Student: The target is a DUF4019 domain-containing protein from Lysobacter: MPGMNISHDAVPHVAALIRAAFRLLEEIDNGRMLDIWERASESARRMVPPQEVATAIVPFRESQGALVSRDWVGARRDPAEPQYLRLTFQSRFAGWVGEEMVTLEQEADGIWRLAGYGVLPADALDA

The starting design is a 64-residue minibinder: KKKIAFIGIFRFKGKQIPLIVIIKGPNKKEVDKFLKKLIKEAKKRGVKMSYSEAKKIFKYYFSR

Computed backbone of the complex, before any changes:
Amino acid sequence: MPGMNISHDAVPHVAALIRAAFRLLEEIDNGRMLDIWERASESARRMVPPQEVATAIVPFRESQGALVSRDWVGARRDPAEPQYLRLTFQSRFAGWVGEEMVTLEQEADGIWRLAGYGVLPADALDA
Amino acid sequence: KKKIAFIGIFRFKGKQIPLIVIIKGPNKKEVDKFLKKLIKEAKKRGVKMSYSEAKKIFKYYFSR
Repeated sequence: MPGMNISHDAVPHVAALIRAAFRLLEEIDNGRMLDIWERASESARRMVPPQEVATAIVPFRESQGALVSRDWVGARRDPAEPQYLRLTFQSRFAGWVGEEMVTLEQEADGIWRLAGYGVLPADALDA
Repeated sequence: KKKIAFIGIFRFKGKQIPLIVIIKGPNKKEVDKFLKKLIKEAKKRGVKMSYSEAKKIFKYYFSR
């Protein structure tokens, strides 16, 4: 699906990567996590097999319920690891509010591909 | 009920360290499980990661 990768002809900007992450999250909302994981970075696909995604992450996301709203709230990039970009979203689901995280990895071809996904309840770190 | 889920690749000291983890809640015991699993995956790839370094990675991902 062409919406998951940034074109190599464009210098990646944070705004374009945020839009790409929203498209990835929409695919996850629509139950297509495995489809987008097949197009994740080579390292992610090799090191985390689809069976583990299917067994753990897909049922977990389904258990969160329908998306109500999602706002981008942050981007972080460690200068020591410039090929990684962490995007954070505040997300409301049918029964709770939490943060979603999307990690993108720029591969040797210059394309930023999915390398991580996480979901945390909003109150996960209050203790 | 409120689980933490994460799947992805960390880069640390030039190595790619995979992590897939679901923990049962945001408490000290469950965070410790997260950190120990991260350290274990790093060790498998020949990278020493201290508990302190693992905590920094955790805070980077799970704090504002």

Tutor: Every structure and outcome here comes from a computer prediction of the interface, with nothing measured.

Student: What does the first trial, F12Y in the binder's first strand, do?

Tutor: The starting design has no reliably modelled placement, so F12 has no contacts to describe. The ranking hardly moves, and the start remains the template, our running best. Y12 finds no consistent partner on the target.

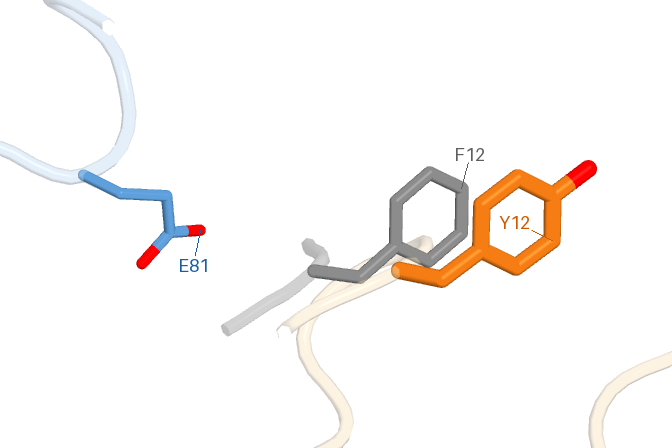
F12Y near target E81, with the old side chain gray, the new one orange and target residues blue. Here and below, any dashes link polar atoms that lie close in one sampled model; the discussion ignores those that don't recur across predictions.

Student: What about Y60D, in the second helix?

Tutor: Y60's contacts are equally uncertain. The variant ranks better and becomes the template. D60 makes a hydrogen bond involving the backbone with target R76, and its negative charge plausibly suits this arginine-rich patch.

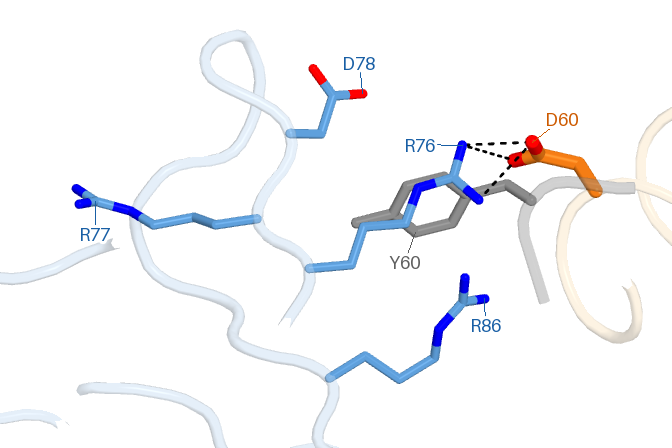
Y60D with target R76, R77, D78 and R86.

Student: And Y61Q, next door?

Tutor: Y61 rests against target R86 and M101. The modelled interaction gets weaker, so tyrosine stays. Q61 keeps only M101, and although a few contacts appear elsewhere, the ring's broad face against R86 is probably missed.

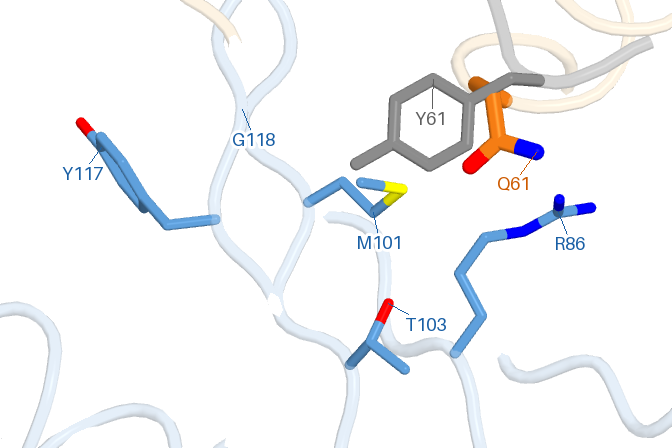
Y61Q with target R86, M101 and T103.

Student: How does I7L fare in the first strand?

Tutor: I7 touches target W37, V53 and I57, and shares a backbone hydrogen bond with Y117. It ranks about level, leaving the template unchanged. Leucine keeps all this and adds side-chain contact with V48 and Y117, so filling more of this hydrophobic patch seems to bring nothing extra.

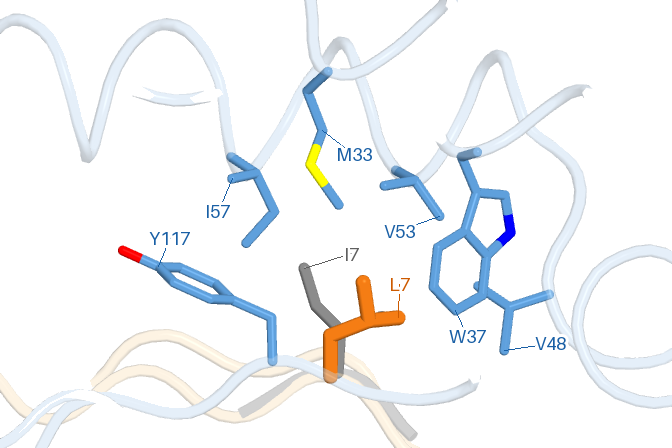
I7L among target W37, V48, V53, I57 and Y117.

Student: What happens with G25R?

Tutor: G25 lies in a loop, without steady target contact. The swap is expected to enhance affinity and is carried forward. R25 has no steady partner either. Elsewhere, binder K3, I4 and F6 gain contacts with target W96, P121 and M101, while others disappear. Any benefit is presumably indirect.

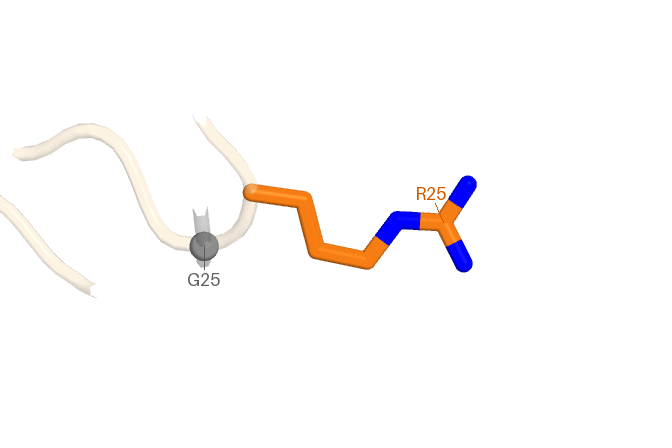
G25R, with no target residue close enough to draw.

Student: And A5Y, in the first strand?

Tutor: A5 sits against target F60 and pairs its backbone with V119. The variant ranks far worse and is dropped. The complex can no longer be placed reliably, perhaps because tyrosine is too bulky where the strands meet.

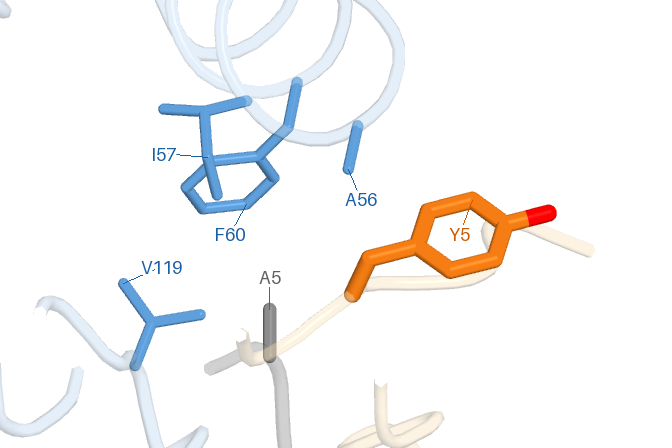
A5Y with target A56, I57, F60 and V119.

Student: What does I7V do?

Tutor: In this template, I7 contacts target V48, V53 and I57, with its backbone bonded to Y117. The modelled interaction gets stronger, giving a new template. V7 retains I57 and the backbone bond, while binder G14 gains a hydrogen bond to target E81 and K3 leaves W96. A smaller, strand-favoring residue may let the backbones settle together more easily.

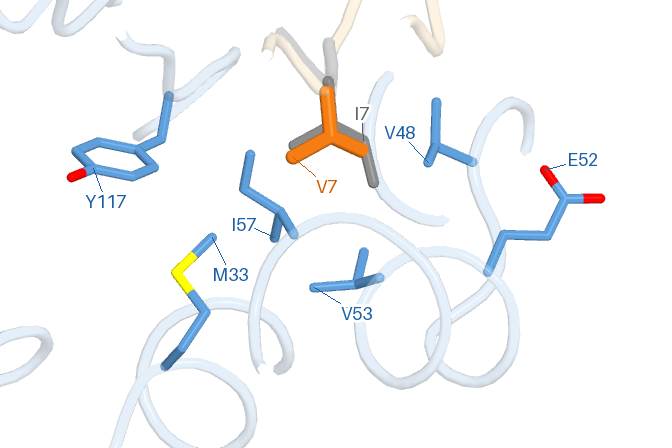
I7V with target V48, V53, I57 and Y117.

Student: How about I4T, earlier in that strand?

Tutor: I4 leans on target P121. This swap is expected to reduce affinity and is not kept. Threonine only grazes V119, P121 and A124, and binder F6 and I9 lose contacts too. The site seems to prefer a larger, nonpolar side chain.

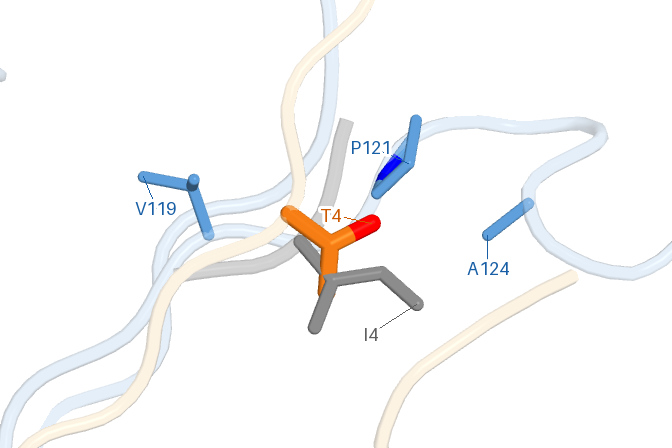
I4T with target V119, P121 and A124.

Student: And F6M?

Tutor: F6 covers target M101, T103 and G116 through G118. The variant ranks worse, so phenylalanine remains. Methionine holds only M101 and G118, and contacts shift elsewhere. A flat ring probably covers this glycine-rich stretch better than a flexible chain.

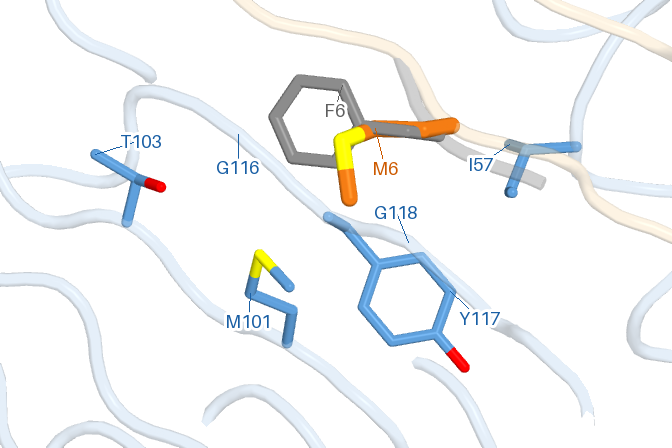
F6M with target M101, T103 and G116 through G118.

Student: What comes of G8W, along the same strand?

Tutor: G8 just brushes target W37, V48, A115 and G116. The modelled interaction gets much weaker, and the swap is discarded. No dependable binding arrangement remains, suggesting there is no room for tryptophan.

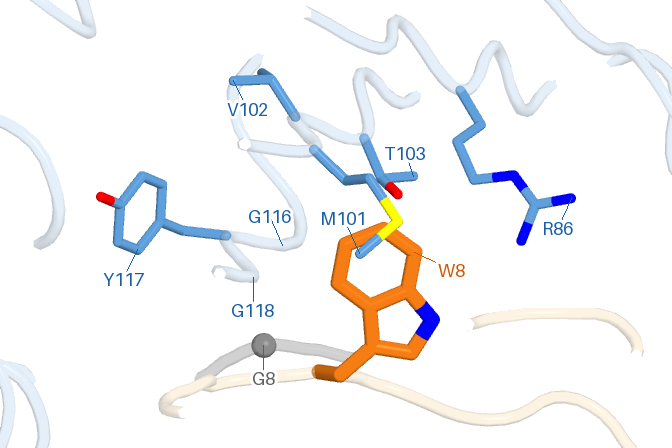
G8W with target M101, T103, G116 and Y117.

Student: What about K24R?

Tutor: K24 is a loop residue with no consistent target partner. The variant ranks far worse and is set aside. Its placement becomes uncertain even though the charge is preserved, which the contacts do not explain.

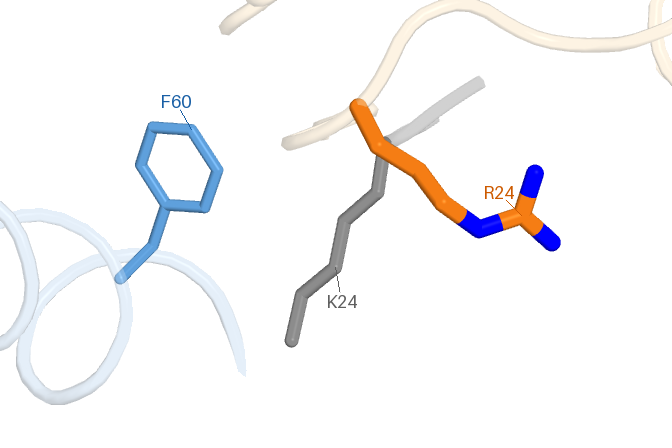
K24R overlaid on the template's pose, near target F60.

Student: And I22P, in the second strand?

Tutor: I22 lies against target A56. Proline is expected to reduce affinity sharply, so the template stands. The model finds no convincing complex. Proline lacks a backbone NH and restricts the chain's geometry, so it may disrupt the binder's own sheet.

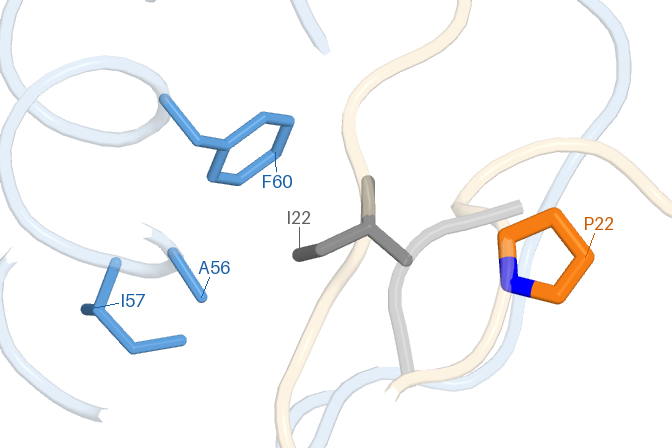
I22P with target A56, I57 and F60.

Student: How does K24Y do?

Tutor: K24 still has no steady contact. The ranking is essentially unchanged, and lysine stays. Y24 reaches target F60 while binder F62 loses target L120, possibly an even trade. Evidently the model does not require a positive charge here.

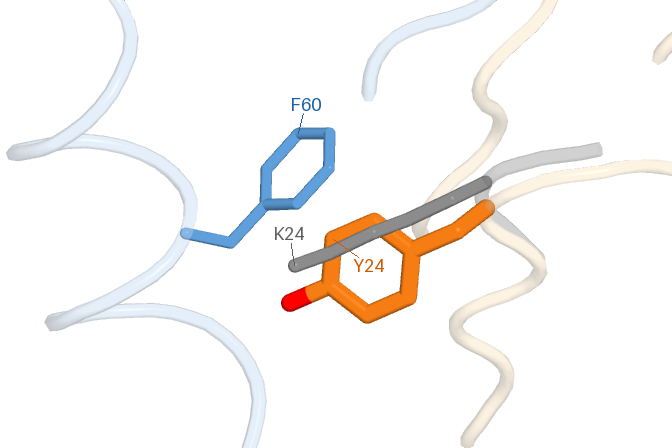
K24Y beside target F60.

Student: What about K3L+F6Y together?

Tutor: K3, in the opening loop, touches target F60, and F6 covers M101, T103 and G116 through G118. The pair ranks better, and both enter the template. L3 stays on F60, while Y6 keeps most of the ring's packing and hydrogen-bonds to T103. Some contacts change elsewhere, including binder A5 leaving F60. Leucine may suit the aromatic partner and the hydroxyl the threonine, but their contributions cannot be separated.

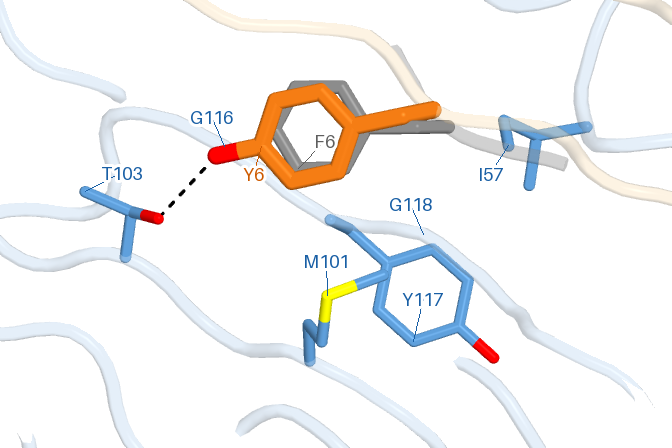
F6Y with target M101, T103 and G116 through G118.

Student: And A5Y on this template?

Tutor: A5 now has only its backbone bond to target V119. Again the modelled interaction gets far weaker, and alanine stays. With no trustworthy placement for tyrosine in either background, crowding looks the likely cause.

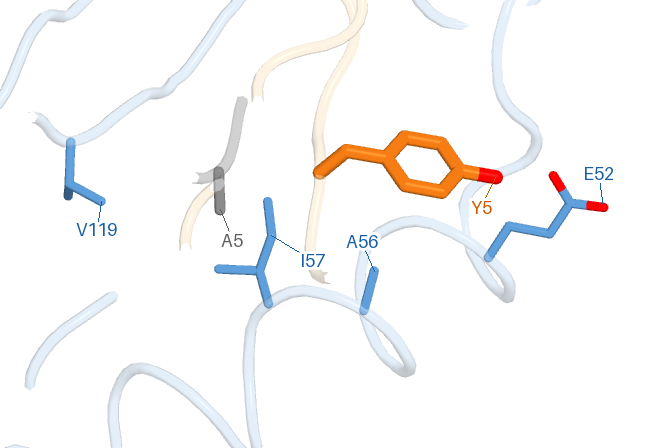
A5Y with target E52, A56, I57 and V119.

Student: What does P18D do in the second strand?

Tutor: P18 nestles against target M47. The variant ranks much worse and is rejected. The binder has no clear placement, perhaps because a charge is costly against this nonpolar surface, or because proline shapes the strand.

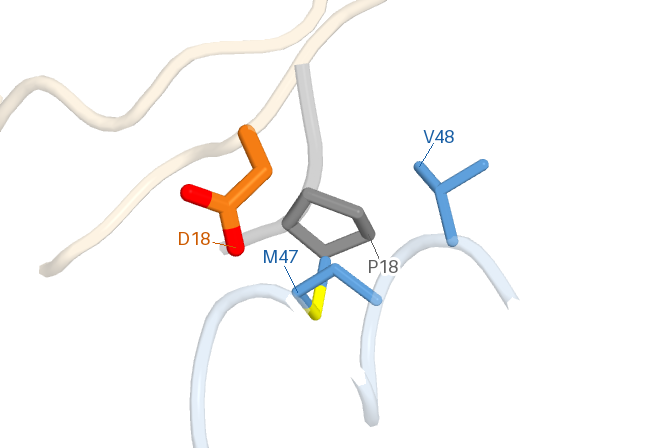
P18D with target M47 and V48.

Student: And R11K, in the first strand?

Tutor: R11 contacts target Y84 and forms a salt bridge with E81. Lysine is expected to enhance affinity and joins the template. It keeps the same partners and the salt bridge, so the contacts leave the gain unexplained.

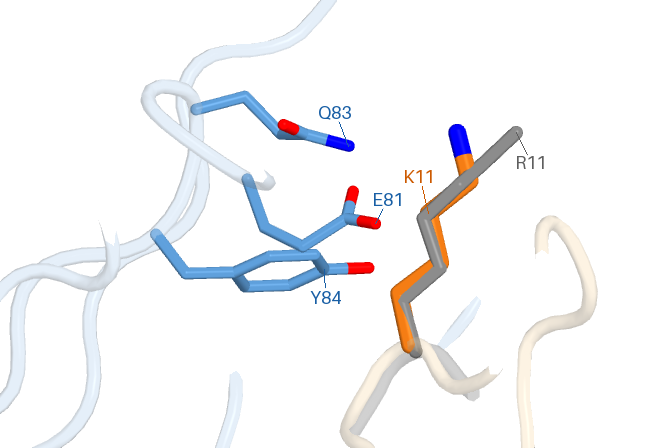
R11K with target E81, Q83 and Y84.

Student: How about K2N, in the opening loop?

Tutor: K2 forms a salt bridge with target D123. The modelled interaction gets weaker, so lysine is retained. Short, neutral asparagine merely skims P121, and losing the charge pair is the likely cost.

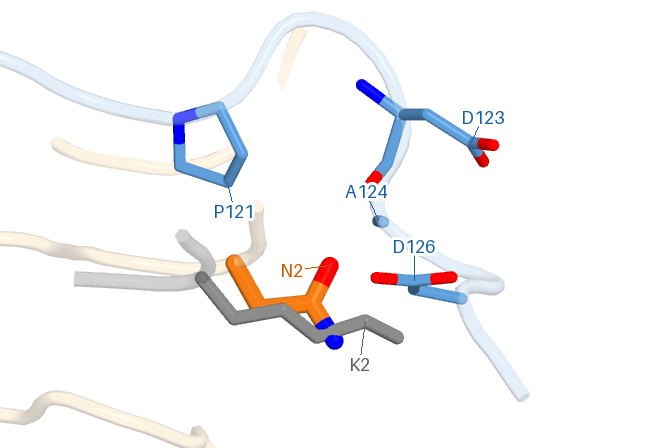
K2N with target P121, D123, A124 and D126.

Student: What happens with Y61M, in the second helix?

Tutor: Y61 both lies against target R86 and hydrogen-bonds to it. The variant ranks far worse and is not adopted. Methionine keeps the packing but loses the bond, while binder V7 and I22 lose target V48 and T55. Since glutamine also falls short, the ring and hydroxyl may matter together.

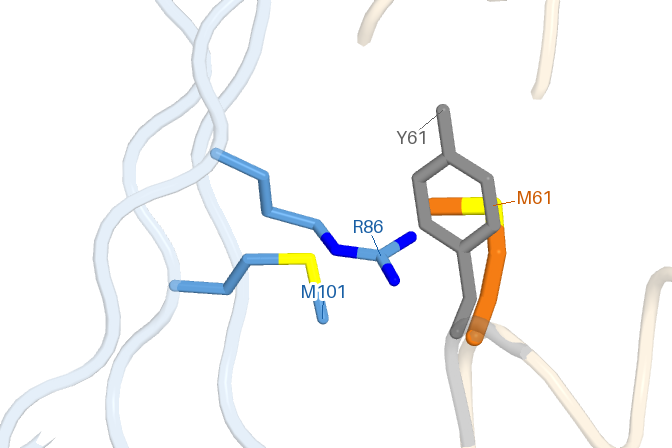
Y61M with target R86 and M101.

Student: Which design is best overall?

Tutor: The one carrying K3L+F6Y+I7V+R11K+G25R+Y60D, which ranks far better than the start and has a confidently predicted interface: KKLIAYVGIFKFKGKQIPLIVIIKRPNKKEVDKFLKKLIKEAKKRGVKMSYSEAKKIFKDYFSR

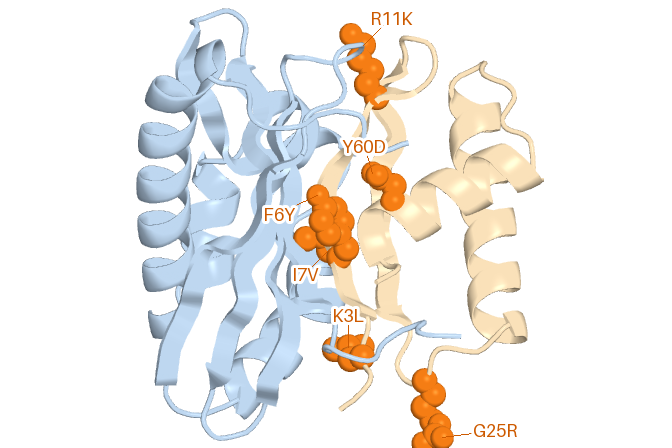
The final complex, with the target pale blue, the binder pale orange and side chains that differ from the start as orange spheres.

Student: So what does this target want from a binder?

Tutor: The predictions favor a strand laid along the target's own, with the backbones of binder A5, V7 and I9 bonded to target V119, Y117 and A115. They favor small residues at 5 and 8, an aromatic ring at 6 over target G116 through G118, and compact valine at 7 facing W37, V48, V53 and I57. Nonpolar contacts flank this core: binder L3 on target F60, I4 on L120, P18 on M47, and I22 on T55 and A56.

Around it, they favor complementary charges, with binder K2 at target D123, K11 at E81, and D60 at R76 and R86, plus tyrosine at 61 against R86. Binder Q16 also hydrogen-bonds to target S43, Y84 and E105, and R64 pairs with E99, though neither is tested by a swap. Arginine at 25 is favored without a clear contact.

The predictions argue against bulky rings at 5 or 8, threonine at 4, aspartate at 18, proline at 22 and arginine at 24, and against giving up the charge at 2 or the aromatic rings at 6 and 61.